# Designing a minibinder against a putative transcriptional regulator

Target, a putative transcriptional regulator: MGSYFVYDQIKKEELIRSLTDQLTVLRTKAEVSQEQLALVIGISRQTYSTIETKKKQMSWQIYMALILYFNSNEKTKKLLHTIVEVPDGIKD

Starting binder: SSSLIALIALAISLLREARKKAKTSSPSELRSFAARAADRFVNALKRAKDDDDGDDEEDEADLAKAFFRVLSSITGIDLDDRQERFLSYFLSS

This is the structural model for those sequences.
Amino acid sequence: MGSYFVYDQIKKEELIRSLTDQLTVLRTKAEVSQEQLALVIGISRQTYSTIETKKKQMSWQIYMALILYFNSNEKTKKLLHTIVEVPDGIKD
Amino acid sequence: SSSLIALIALAISLLREARKKAKTSSPSELRSFAARAADRFVNALKRAKDDDDGDDEEDEADLAKAFFRVLSSITGIDLDDRQERFLSYFLSS
């Protein structure tokens, strides 16, 4: 349990950091406010702001919601794919 | 791992369709679509769990929570009852 969780957690933290670095650009391309995006993913605007400004790390659940949201939006899909490697099975 | 990839692909596909239908469908049609999309995703998750002895279970649960949140937000349809029933089933196994 210890080593397994540490390894998975480190990988998840790397993915979270990559997405966080591009959050402002992605949200701007999606043409939504911080308040609107926070509502979509089920958190307060204040909490979202702390994530976007790198004061607090998002949870894996928030990461998954953002990935799904930005992938579902044609305006942000392409940029998201440069940040997060798309597995070969999804490309088909 | 390949089951999780397939589930992510399905979730993205359903959410893209939901976004299109939210722009063009009547409230009744959108509610019907949201219910069917939720059911289709839940059925895919159940199949993945049955085929996989829990290797991706935590990630699949997180994906499911994210899917329901985003689908409900895009459509404006309350899916809390469906989500609660599924997660209770999924996490209790």

Every structure and change in binding described here was predicted by computer, not measured.

## L15Q and R16K

The first mutant altered neighbors in the binder's first helix. Leu15 had rested against target Leu68, while Arg16 had hydrogen-bonded to target Asn71 and touched Ser72 and the like-charged Lys77.

Computed binding went down sharply, and the mutant could not be placed reliably on the target. Polar glutamine was probably a poor partner for Leu68, and lysine lacks arginine's hydrogen-bonding reach, but neither mutation was tested alone.

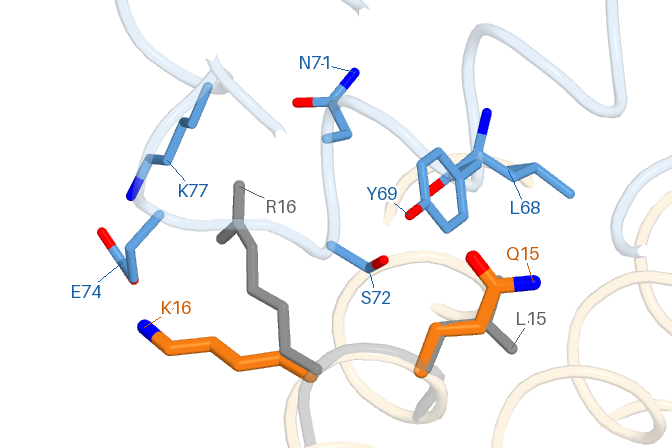
L15Q and R16K overlaid on the earlier pose near target Leu68, Asn71, Ser72 and Lys77, with old side chains gray, new ones orange and target residues blue. Each close-up shows one of several predicted models, with close polar atoms joined by dashes; a bond that most other predictions lack is treated as absent in the text.

## R16Q and D55G

This mutant replaced the starting design's Arg16, beside target Asn71, and Asp55, a loop residue with no lasting target contact.

Computed binding held about level, so the starting design stayed. Gln16 still hydrogen-bonded to the Asn71 backbone and touched Ser72, while Gly55 remained uninvolved. Relief from Lys77's repulsion may have offset the lost bond to Asn71's side chain. Arginine itself seemed dispensable, turning suspicion in the previous mutant toward L15Q.

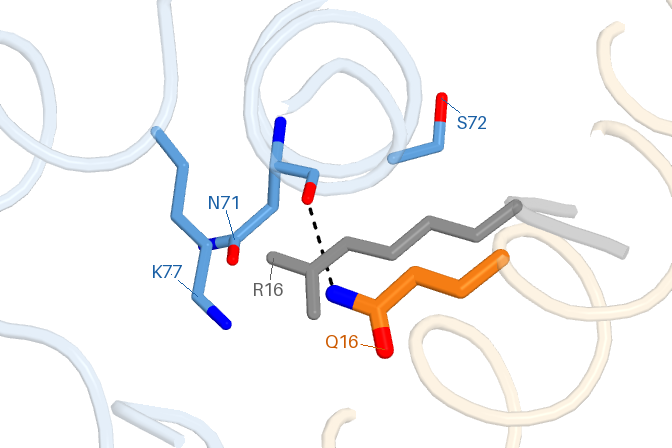
R16Q beside target Asn71, Ser72 and Lys77.

## A66E

Ala66, in the binder's third helix, had sat against target Met64 and Ala65.

With glutamate there, computed binding went down and the binder's position became uncertain. A longer, charged side chain probably fitted badly against this close, nonpolar surface.

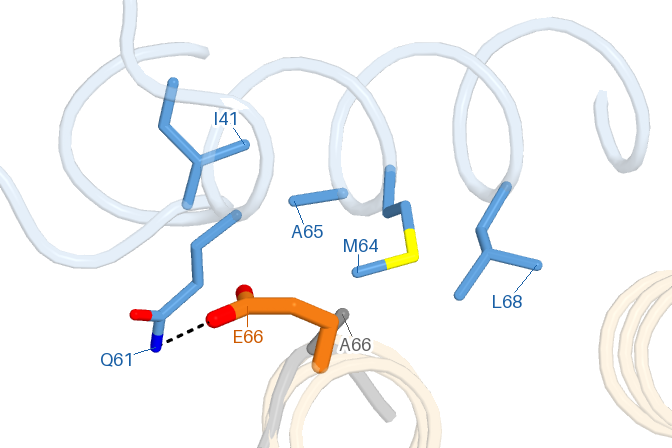
A66E with target Gln61, Met64 and Ala65.

## A11V

The binder's Ala11, in the first helix, had only grazed target Leu68.

Valine sent computed binding down and left no dependable model of the complex. Although more hydrophobic, it branches close to the backbone and favors helices less, so it may have crowded or strained the site.

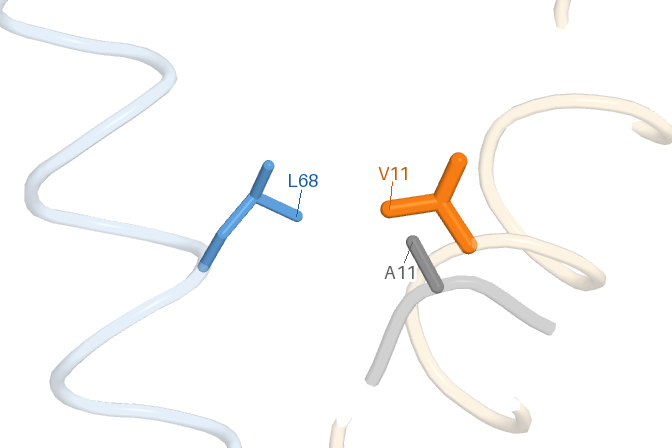
A11V next to target Leu68.

## V70W

Val70, in the binder's third helix, had nestled against target Ala65 and Tyr69.

Computed binding went far down, with no trustworthy arrangement of the two proteins. Tryptophan's large rings probably could not fit a space suited to valine.

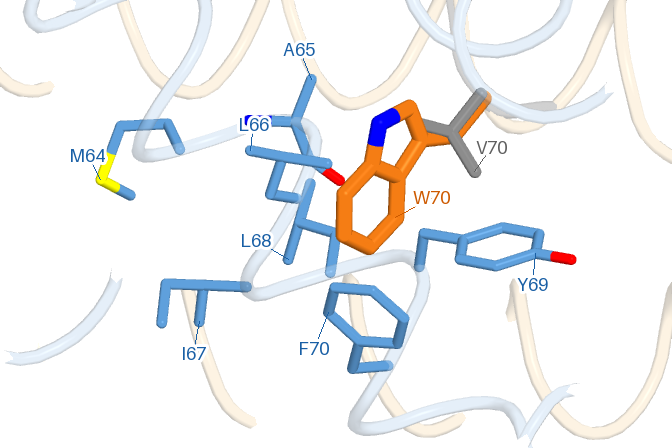
V70W superimposed on the earlier pose, with target Ala65, Leu68 and Tyr69.

## L63G and F67R

Both mutations fell in the binder's third helix, where Leu63 had covered target Met64 and Leu68, and Phe67 had brushed Leu68.

Computed binding went down steeply, and the docking was unresolved. Glycine removed a hydrophobic side chain and could have loosened the helix, while arginine brought charge toward a nonpolar patch. Either might have been responsible.

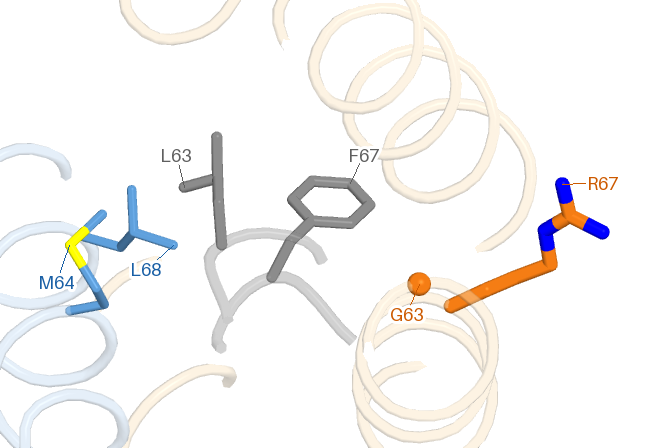
L63G and F67R laid over the earlier pose, with target Met64 and Leu68.

## I12Q

Ile12, in the binder's first helix, had leaned on target Asn71.

Computed binding was essentially unchanged, and the mutation was not kept. Gln12 made only glancing contact with target Leu68, Asn71 and Ile90. Elsewhere, binder Arg16 lost touch with Ser72, and binder Arg69 with Val40. The site apparently tolerated a polar side chain without profiting from it.

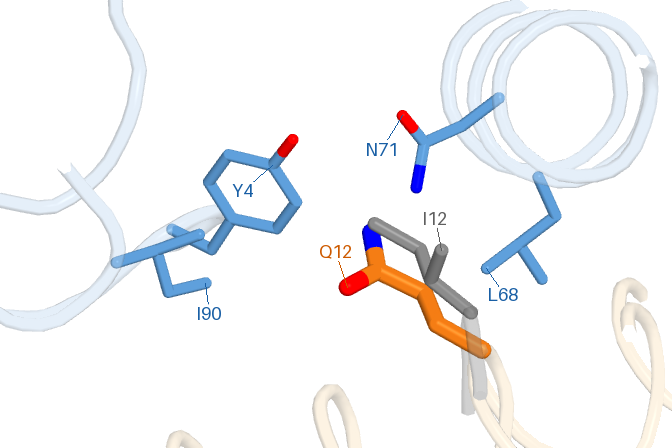
I12Q among target Leu68, Asn71 and Ile90.

## R69Y

Arg69, in the binder's third helix, had lain across target Val40, Ile41 and Gly42, where a helix gives way to a loop.

Tyrosine took computed binding down, and no convincing complex emerged. Its rigid ring may have followed this turn less well than a flexible side chain could.

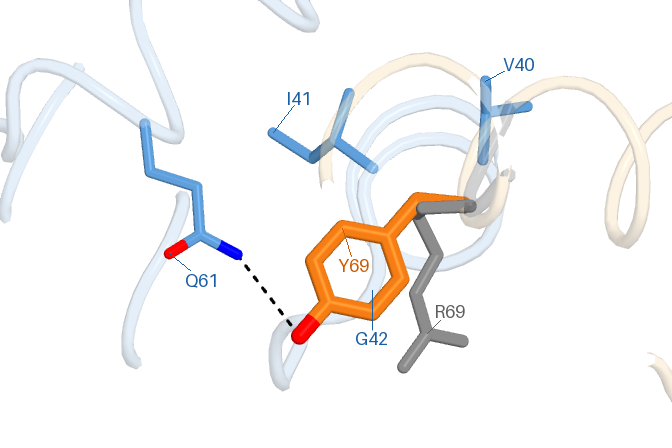
R69Y near target Val40, Ile41 and Gly42.

## F67H

The binder's Phe67, with its faint contact to target Leu68, was now changed alone.

Computed binding went down heavily, leaving the binding geometry in doubt. So light a contact hardly explained the loss. Phenylalanine may have supported the binder's own hydrophobic core, a role that neither histidine nor the earlier arginine would fill well.

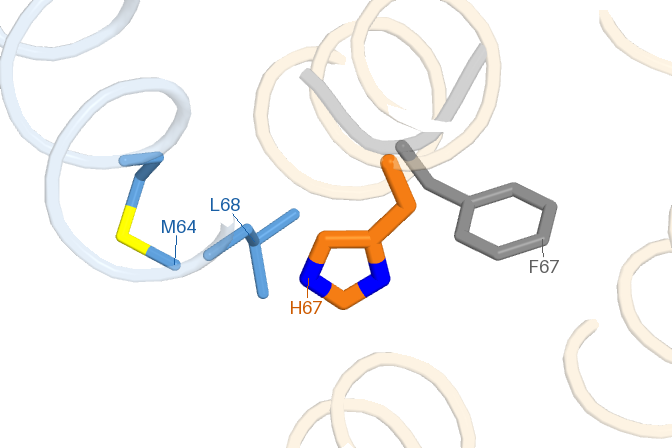
F67H placed on the earlier pose, with target Met64 and Leu68.

## S73K

Ser73, in the binder's third helix, had touched target Val40 and hydrogen-bonded to its backbone.

Computed binding went down, and the mutant found no well-defined position. Lysine was probably too long to reproduce serine's close-range bond.

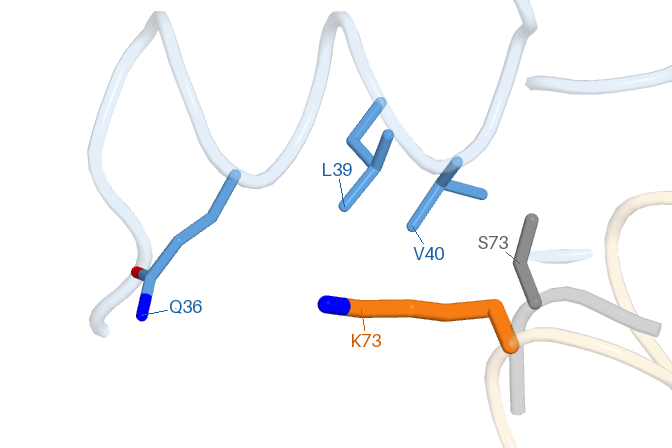
S73K beside target Gln36, Leu39 and Val40.

## I12M

This mutant returned to the binder's Ile12, which had met target Asn71.

Computed binding went up, making this the best design so far. Met12 kept the Asn71 contact and also settled against target Leu68 and Ile90, although binder Arg16 no longer touched Ser72. Glutamine had only skimmed the same residues, so the gain probably came from combining reach with hydrophobicity.

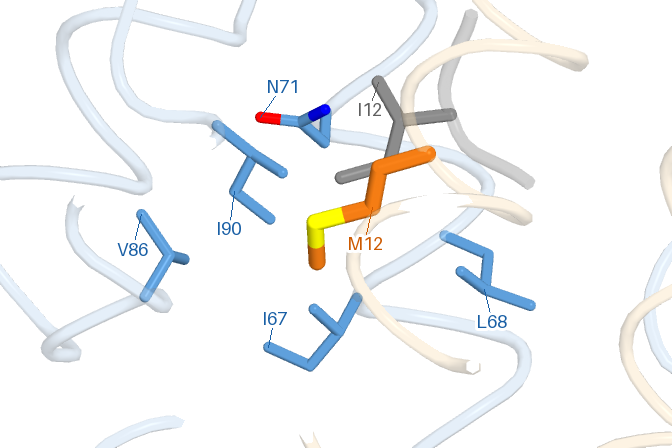
I12M among target Ile67, Leu68, Asn71 and Ile90.

## A66E and V70G

These mutations were made in the Met12 design. Binder Ala66 had faced target Met64 and Ala65, and binder Val70 had faced Ala65 and Tyr69.

Computed binding went down by a wide margin, and no reliable placement was found. A66E alone had cost less in the starting design, suggesting that glycine added to the damage. Given the tryptophan result, position 70 seemed to need a modest side chain that filled its space.

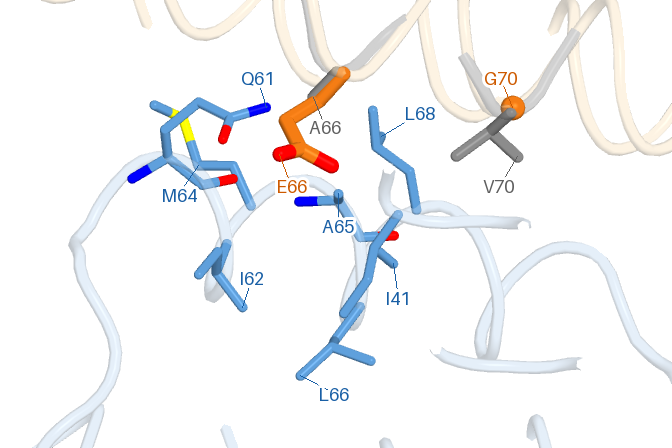
A66E and V70G overlaid on the earlier pose, with target Met64, Ala65 and Leu68.

## R69Q

In the Met12 design, the binder's Arg69 had touched only target Gly42.

Computed binding went up substantially, and this mutant became the best design so far. Gln69 hydrogen-bonded to the backbone of target Leu39 and Val40 and lay against Ile41 and Gly42. Binder Ala11 also closed in on target Leu68. A helix end exposes backbone carbonyls, and glutamine's amide probably reached them at a distance and angle that arginine and tyrosine did not.

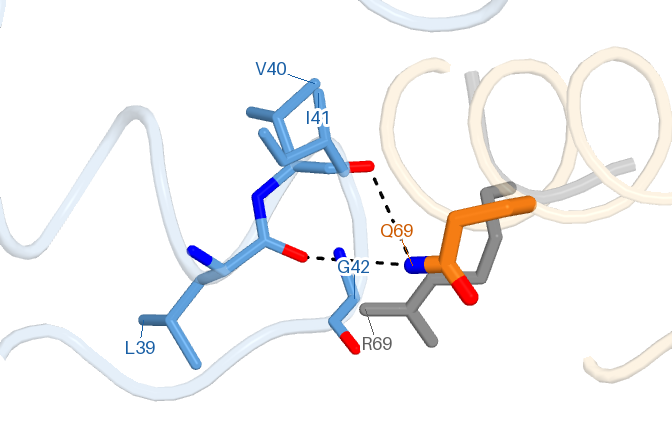
R69Q with target Leu39, Val40, Ile41 and Gly42.

## S1T

Ser1, at the N-terminus of the design carrying Met12 and Gln69, had made no persistent target contact.

Computed binding went down, so serine stayed. Thr1 actually gained a contact with target Val6, and the contacts did not explain the decline.

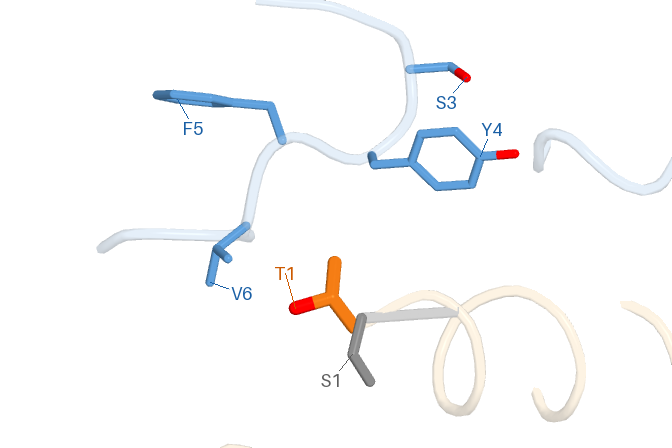
S1T near target Tyr4, Phe5 and Val6.

## I5R

Ile5, early in the binder's first helix, had rested on target Pro87.

There was no appreciable change in computed binding, and the mutation was not carried forward. Arg5 also touched Pro87. This loop contact was probably exposed enough to accommodate a charge.

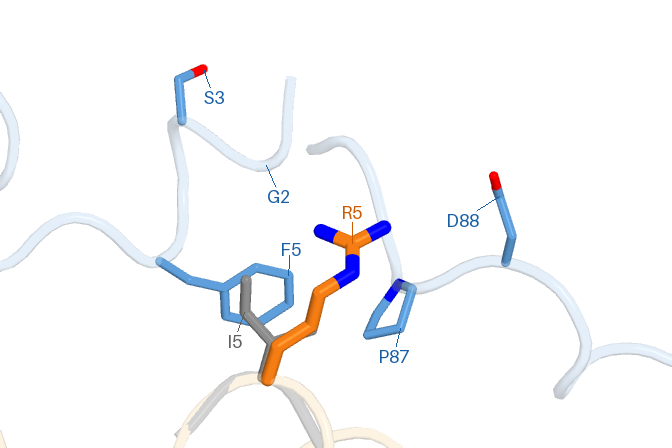
I5R beside target Phe5, Pro87 and Asp88.

## I5G and R16E

In the best design so far, still carrying Met12 and Gln69, binder Ile5 had touched target Pro87 and binder Arg16 had formed a salt bridge with target Asp92.

Computed binding went up, and both mutations were kept. Gly5 scarcely reached Pro87, while Glu16 hydrogen-bonded to target Asn71 and formed a salt bridge with Lys77. Pairing with Lys77 was a plausible source of the gain, since neutral glutamine had brought none. However, the mutations came together, so neither could be credited alone.

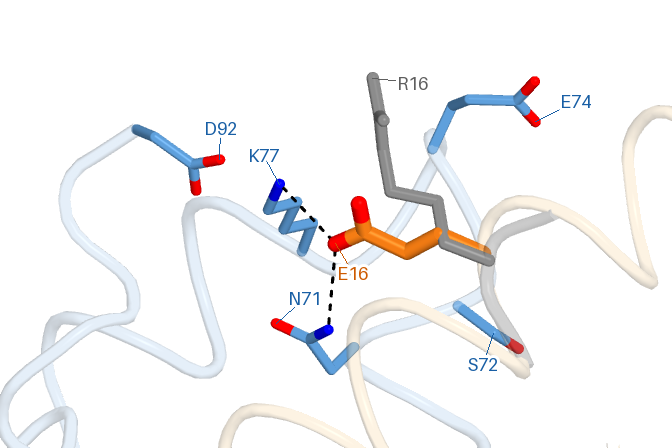
R16E with target Asn71, Lys77 and Asp92.

## What the target wants from a binder

The best design overall carried I5G, I12M, R16E and R69Q. Its computed binding was far above that of the starting design, and its interface was predicted with confidence.

Final binder: SSSLGALIALAMSLLEEARKKAKTSSPSELRSFAARAADRFVNALKRAKDDDDGDDEEDEADLAKAFFQVLSSITGIDLDDRQERFLSYFLSS

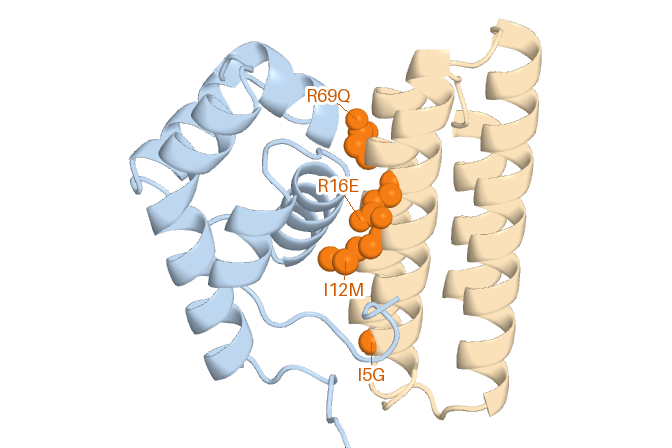
The final complex, with the target pale blue, the binder pale orange and side chains that differ from the start as orange spheres.

The predictions favor a closely fitted nonpolar center. Binder Ala11, Leu15, Leu63, Ala66 and Val70 covered the target helix bearing Met64, Ala65, Leu68 and Tyr69. Positions 11 and 66 appear to need small side chains, and position 70 a compact hydrophobic one. The case for leucine at 15 and 63 rests on contacts and double mutants. Phe67 is worth keeping, possibly for the binder's fold. Position 12 favors a long, flexible hydrophobic residue, and its methionine finally lay against target Ile67 and Asn71.

Around that center, the predictions favor polar groups of matching length. Glutamine at binder position 69 gave the largest gain, bonding to the target backbone at Leu39 and Val40, with Ser73 also bonding to Val40. Glutamate at 16 suited target Asn71 and Lys77, though its separate effect is unknown. Binder Asp59 paired with target Lys12 but was never varied, while position 5 seemed permissive.

The changes to avoid, by these predictions, are extra bulk, charge or lost hydrophobic side chains in the center, and a rigid ring at 69 or a long lysine at 73 against the target's helix end.